A binder for this site on the transcription antitermination protein NusB had to accommodate oily and charged groups at close quarters. Nonpolar and aromatic side chains lay among acids, bases and loop backbone, so each binder residue needed both a fitting shape and a compatible polarity.

The target sequence was: MSGTAERRRGNGARALARKLALQSLYRWQLNPCPWQDLVLEFDLAEEAPRTDREHFTSLVRTVAEQREELDAQLAQWLDRPPAELDPVEHAALWIGLAELRSHPEIPFRVAITEAVGLARRFGATDGHKFVNAVMDRAARALRPHEH

The starting design, a 69-residue minibinder, was: DLEQQIRDLEEFLGKIEEPIEQLEEELAEAEEAGDDARAEKLRGRIERARKVYAERQAVLEELRELAAQ

Predicted complex (target, then binder):
């Protein structure tokens, strides 16, 4: 009982971290800044007390510090340059890839489902189908033993 | 949930207004300084950001119409 309730609250707090990271990374694409500024902005958000701050910070730091490497990997699974992606879908892919690469405690199906969900909520029409196809390929490459 | 989709888009659009305004201010500064290369890059970024905004605002309006039915 207690453990299940804590897992549900932890899952909700992590889901909020992904949502806020998507919004922050979209903004960051418009107005580049050090990732630490994104965390400062996060700390002022109304949702911050309910959000997994450590996960939010890990996501935005990883993307900001490893953007070129993440885009080089994405390019292997894309039919166009990463620079031509819808910026919301691009951010969703960055988050999903960061989780697949750096968060083994997150099952790959969760990383895919969450990235697709972000694209469904905030992306262009049918962008979630595109994100799903790319994330499926990423998970096969990065999590072969989990399959 | 239609209401949650509406709230998500409203929140997203509300958070990106200020960043777009900041880009427009930077463009005005680049134009005043005669920095044509920077101004052109900023114009492209602003155009792309406004297009994304308009596309998401159109989706929001469609969702609102569905919710009113």
């Amino acid at each position: 009982m207690s453990g299940t309730a804590e897992r549900r609250r932890g899952n909700g707090a992590r889901a909020l971290a992904r949502k806020l990271a998507l919004q922050s990374l979209y903004r960051w694409q418009l107005n580049p800044c050090p990732w630490q500024d994104l965390v400062l902005e996060f700390d002022l958000a109304e949702e911050a007390p309910r959000t997994d701050r450590e996960h939010f910070t890990s996501l935005v730091r990883t993307v900001a510090e490893q953007r070129e490497e993440l885009d080089a990997q994405l390019a292997q699974w894309l039919d166009r340059p990463p620079a031509e992606l819808d910026p919301v879908e691009h951010a969703a892919l960055w988050i999903g890839l960061a989780e697949l690469r750096s968060h083994p405690e997150i099952p790959f199906r969760v990383a895919i489902t969450e990235a697709v969900g972000l694209a469904r909520r905030f992306g262009a029409t049918d962008g979630h189908k595109f994100v799903n196809a790319v994330m499926d390929r990423a998970a096969r490459a990065l999590r072969p033993h989990e399959h | 949930d239609l209401e949650q989709q509406i709230r998500d888009l409203e929140e997203f659009l509300g958070k990106i207004e200020e960043p777009i305004e900041q880009l427009e201010e930077e463009l005005a500064e680049a134009e005043e300084a005669g920095d044509d290369a920077r101004a052109e890059k900023l114009r492209g970024r602003i155009e792309r950001a406004r297009k994304v905004y308009a596309e998401r605002q159109a989706v929001l309006e469609e969702l609102r119409e569905l919710a009113a039915q």

All structures and outcomes described here were computed, and none was measured in an experiment.

The binder met the target with its first two helices. On the target, K19, Q23, Y26, R27, L30, P87, V88, R121 and F122 lay in helices, while N31, P32, E47, D86, G123 and A124 lay in loops. Each mutant was compared with the baseline, the best design up to that point.

The first mutant was D8L, in binder helix 1, where the aspartate formed a salt bridge with target R121 and rested against F122. The predicted effect was strongly negative, and no reliable binding pose emerged. Leucine could offer F122 a nonpolar surface but could not pair with arginine, so the lost charge was the likely cause.

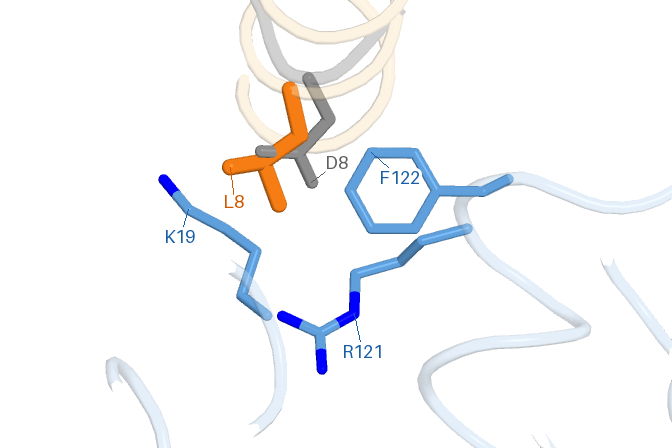
D8L beside target K19, R121 and F122, with the old side chain in gray, the new one in orange and target residues in blue. Dashes in these pictures mark polar contacts in a single prediction; a bond that most other predictions lack is treated as absent in the text.

R56A shortened a helix 2 arginine that paired with target D86, hydrogen-bonded to the backbone of F122 and lay against G123 and A124. This mutant came out far behind in the prediction and could not be placed with confidence. A methyl group presumably lacked the reach, charge and hydrogen-bond donors that these partners required.

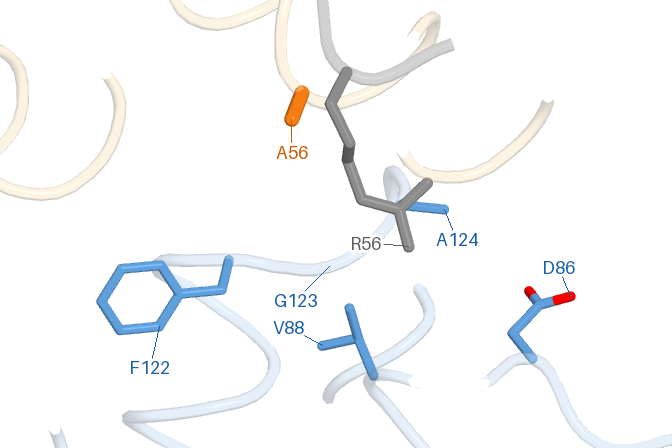
R56A with target D86, V88, F122, G123 and A124.

Also in helix 2, A49M lengthened a side chain that sat against target L30. Predicted affinity decreased sharply, and the pose became uncertain. Although methionine suits leucine chemically, the helix probably approached too closely to leave room for it.

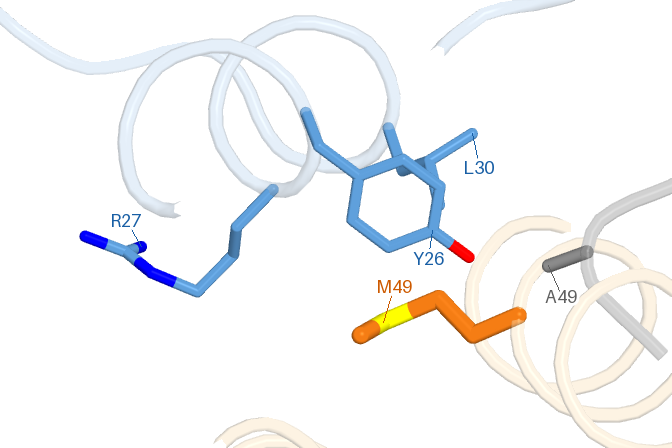
A49M with target Y26, R27 and L30.

F12Y added a hydroxyl to the helix 1 ring that nestled among target Y26, V88 and F122. The calculation strongly disfavored it and gave no dependable complex. In this largely nonpolar hollow, the hydroxyl may have been crowded or buried without a partner.

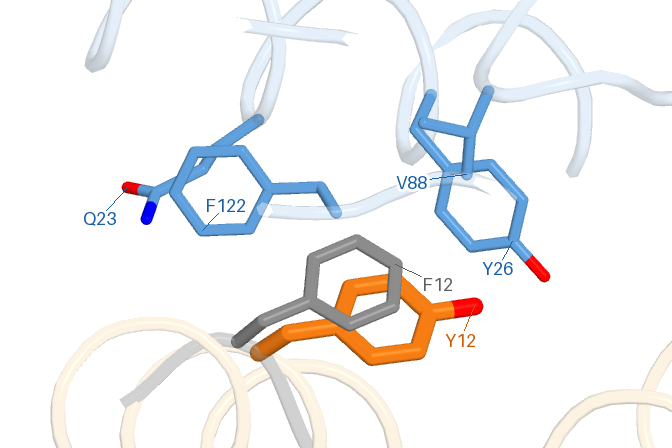
F12Y, laid onto the earlier design's pose, with target Q23, Y26, V88 and F122.

R48Q replaced a helix 2 arginine that only grazed target A83. The mutant scored above the baseline. Q48 settled against target P87, while binder L23 lost its contact with target N31. The shorter, neutral side chain may have fitted the proline ring better than an arginine with no salt bridge across the interface. R48Q was carried forward.

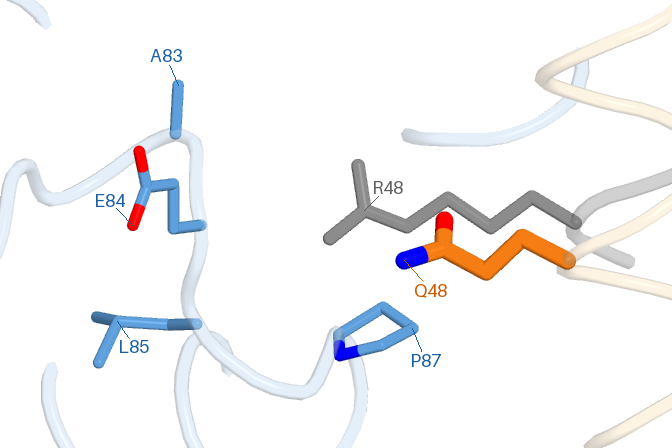
R48Q with target A83, E84, L85 and P87.

L23H put a polar ring in place of the helix 1 leucine that touched target L30. Predicted affinity fell steeply. The histidine contacted both L30 and N31, and hydrogen-bonded to N31 and the L30 backbone. Those bonds apparently did not compensate for replacing an aliphatic group with a rigid ring that had to shed water.

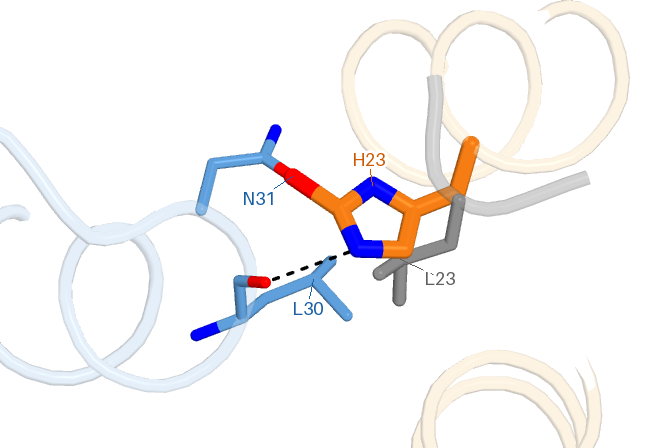
L23H with target L30 and N31.

One turn earlier in the helix, P19T replaced a proline lying against target R27 and L30. It scored far below the baseline. Threonine kept both contacts, but the interface shifted: binder F12 gained target Q23, binder Q48 moved from P87 to L30, and binder L23 lost L30. Proline may have shaped helix 1 in a way that positioned the other contacts.

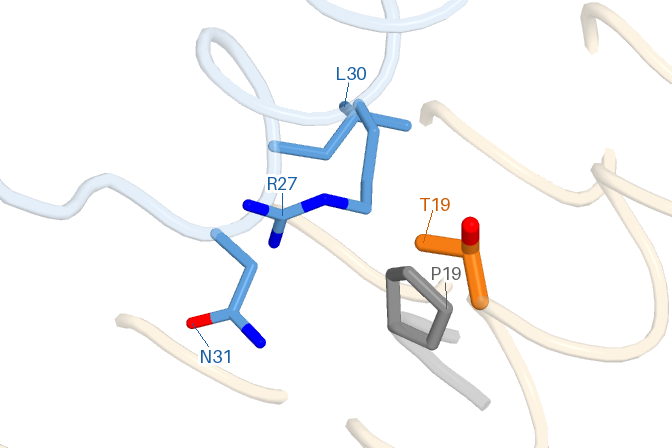
P19T with target R27, L30 and N31.

L23M exchanged the leucine against target L30 for an unbranched side chain. The predicted effect was negative, though less so than with histidine. Methionine still touched L30, so the contacts did not explain the loss; greater length and flexibility may have been a cost.

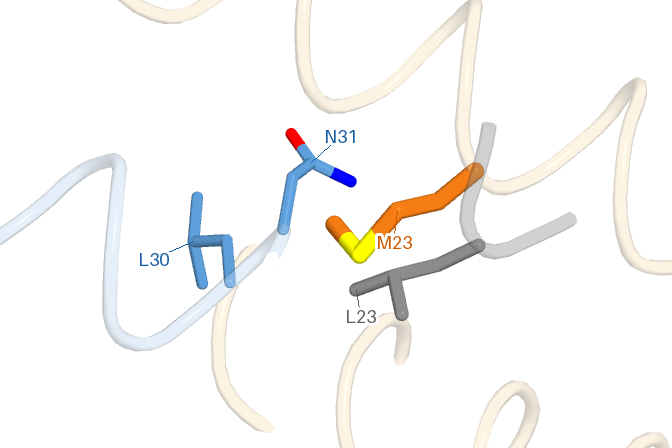
L23M with target L30 and N31.

L9T altered a helix 1 leucine that merely brushed target R121. The calculation heavily disfavored this mutant, leaving its position on the target unresolved. So faint a contact could hardly account for that. Leucine may instead have supported the binder's own fold, which the smaller, polar, less helix-friendly threonine could have disturbed.

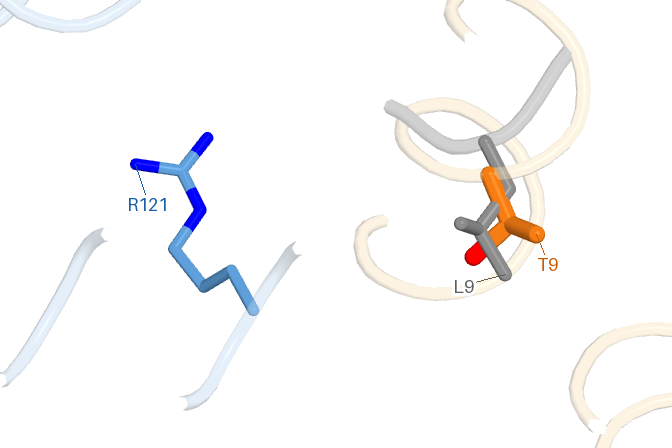
L9T with target R121.

Q22H changed a helix 1 glutamine at the rim, in marginal contact with target N31. It came out ahead in the prediction. Histidine touched N31 just as lightly, and the contacts offered no explanation for the gain. The baseline became R48Q+Q22H.

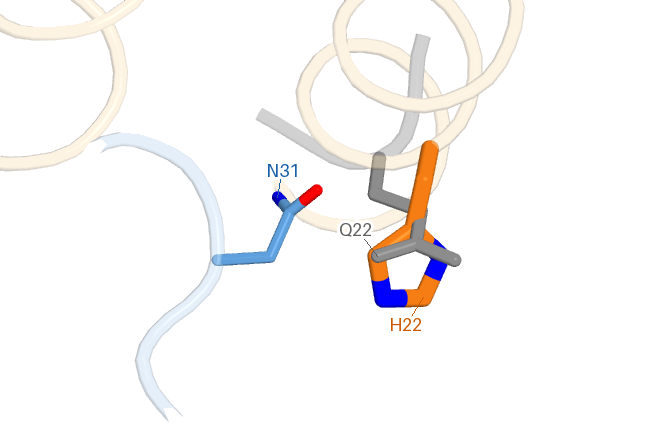
Q22H with target N31.

P19Y introduced a large aromatic ring where proline rested on target R27. Predicted affinity decreased greatly, and no credible pose was found. Tyrosine may have been too bulky, and like threonine it removed proline's constraint on the backbone.

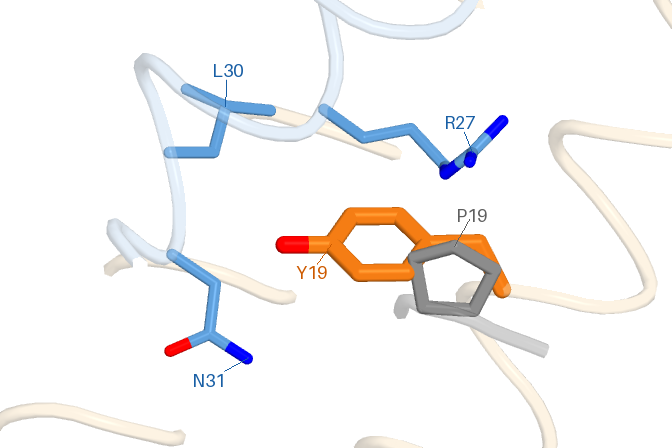
P19Y with target R27, L30 and N31.

K15I replaced the helix 1 lysine that hydrogen-bonded to target Q23 and formed a salt bridge with E47. The mutant scored below the baseline. Isoleucine lay against Q23 and R27, but nonpolar contact was apparently a poor exchange for the lysine's polar bonds.

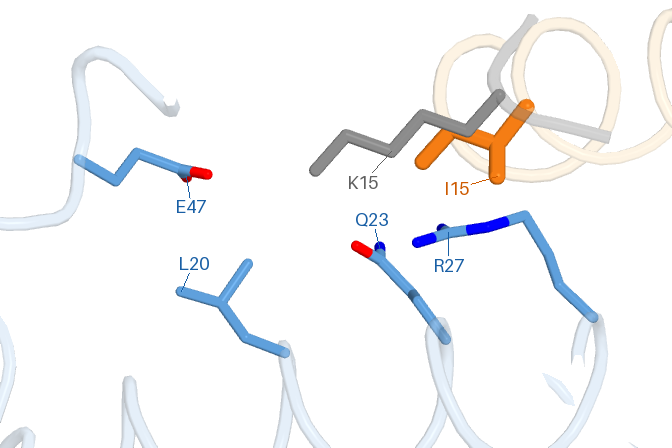
K15I with target L20, Q23, R27 and E47.

R56V placed a branched hydrocarbon where arginine paired with target D86, touched G123 and A124, and now hydrogen-bonded to the backbones of both F122 and G123. The predicted effect was strongly negative, with no trustworthy pose. As with alanine, the loss of this polar network was the probable reason.

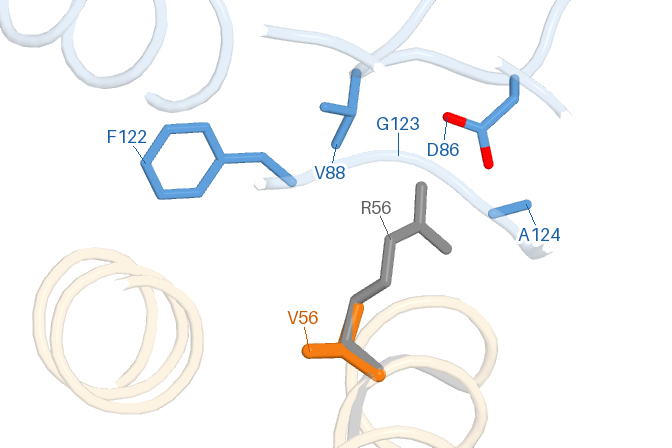
R56V, laid onto the earlier design's pose, with target D86, V88, F122, G123 and A124.

R56Y presented a ring and a hydroxyl to the same target acid and backbone. It came out far behind in the prediction, again without a settled pose. Size and a lone hydroxyl seemed unable to replace a charged group that donated hydrogen bonds in several directions.

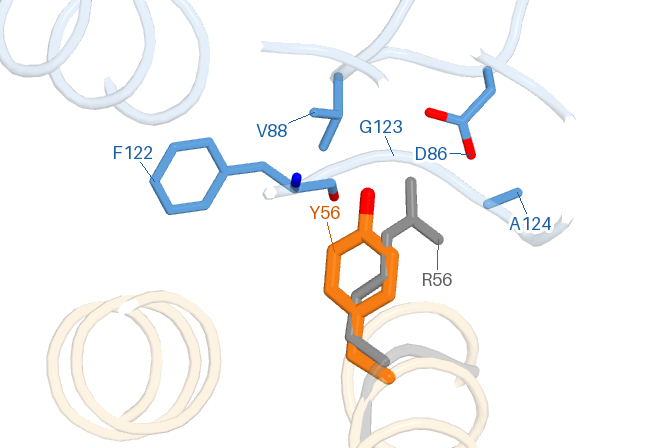
R56Y, laid onto the earlier design's pose, with target D86, V88, F122, G123 and A124.

L23V shortened the binder leucine facing target L30. Predicted affinity increased. Valine kept the same partner, so the contacts alone did not show why. Taken with histidine and methionine, the result suggested that a compact nonpolar group fitted this spot best. The baseline became R48Q+Q22H+L23V.

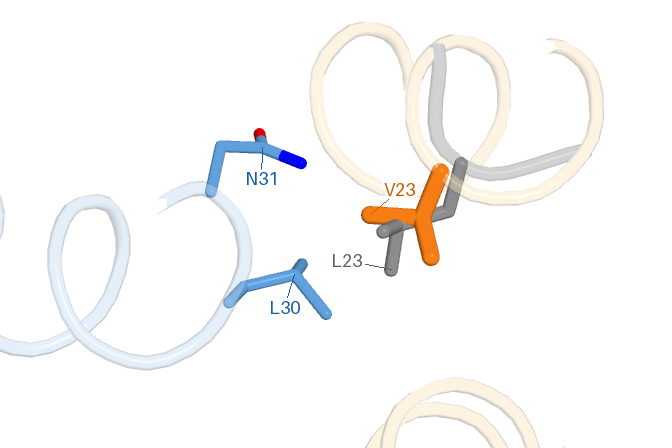
L23V with target L30 and N31.

P19Y was tested on this new baseline, in which the proline still touched target R27. The calculation again strongly disfavored it, and the pose was unreliable. Shrinking nearby binder residue 23 had apparently not made tyrosine any more acceptable.

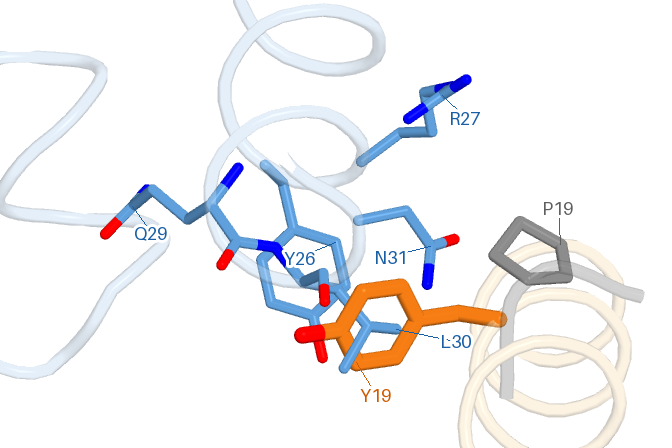
P19Y, laid onto the earlier design's pose, with target Y26, R27, Q29, L30 and N31.

K15I was also repeated, removing the lysine's hydrogen bond to target Q23 and its salt bridge with E47. The predicted effect was negative. Isoleucine now touched only Q23, and the recurring loss again pointed to the value of the charged amine.

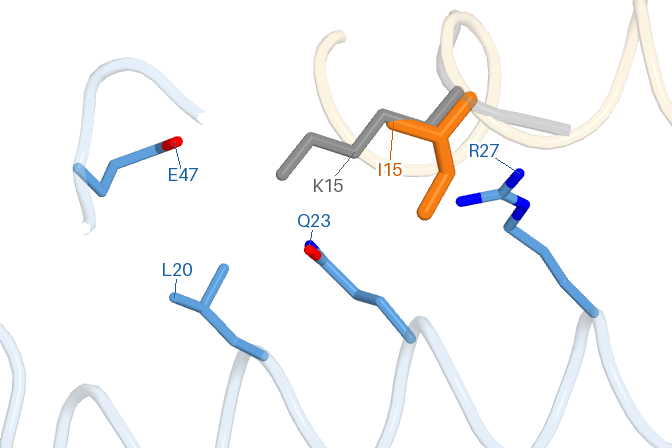
K15I with target L20, Q23, R27 and E47.

The best design overall was R48Q+Q22H+L23V, which scored far above the starting design and had a confidently predicted interface.

Its sequence was: DLEQQIRDLEEFLGKIEEPIEHVEEELAEAEEAGDDARAEKLRGRIEQARKVYAERQAVLEELRELAAQ

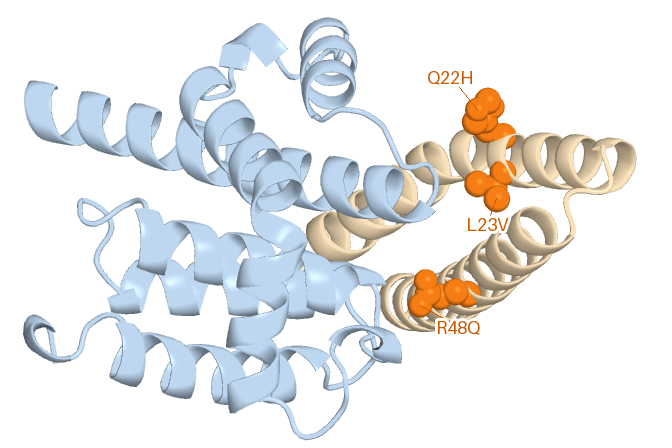
The whole final complex, with the target in pale blue, the binder in pale orange and the side chains that differ from the start as orange spheres.

The predictions favored a binder with a nonpolar center flanked by matched charges. At the center, binder F12 fitted among target Y26, V88 and F122, supported by the untested binder residues I16 on Y26 and V52 on Y26 and P87. Around it, the calculation preferred an acid at binder position 8 for target R121, a lysine at 15 for Q23 and E47, and an arginine at 56 for D86 and the F122 and G123 backbone.

Near target R27 and L30, compact side chains were favored: proline at binder position 19, valine at 23 and alanine at 49. Glutamine suited position 48 beside target P87, while histidine at 22 and leucine at 9 were preferred for reasons the contacts did not reveal. The changes to avoid, according to the predictions, were removing the paired charges, adding a hydroxyl to F12, replacing P19, and putting long or bulky side chains against target L30, even when they brought new hydrogen bonds.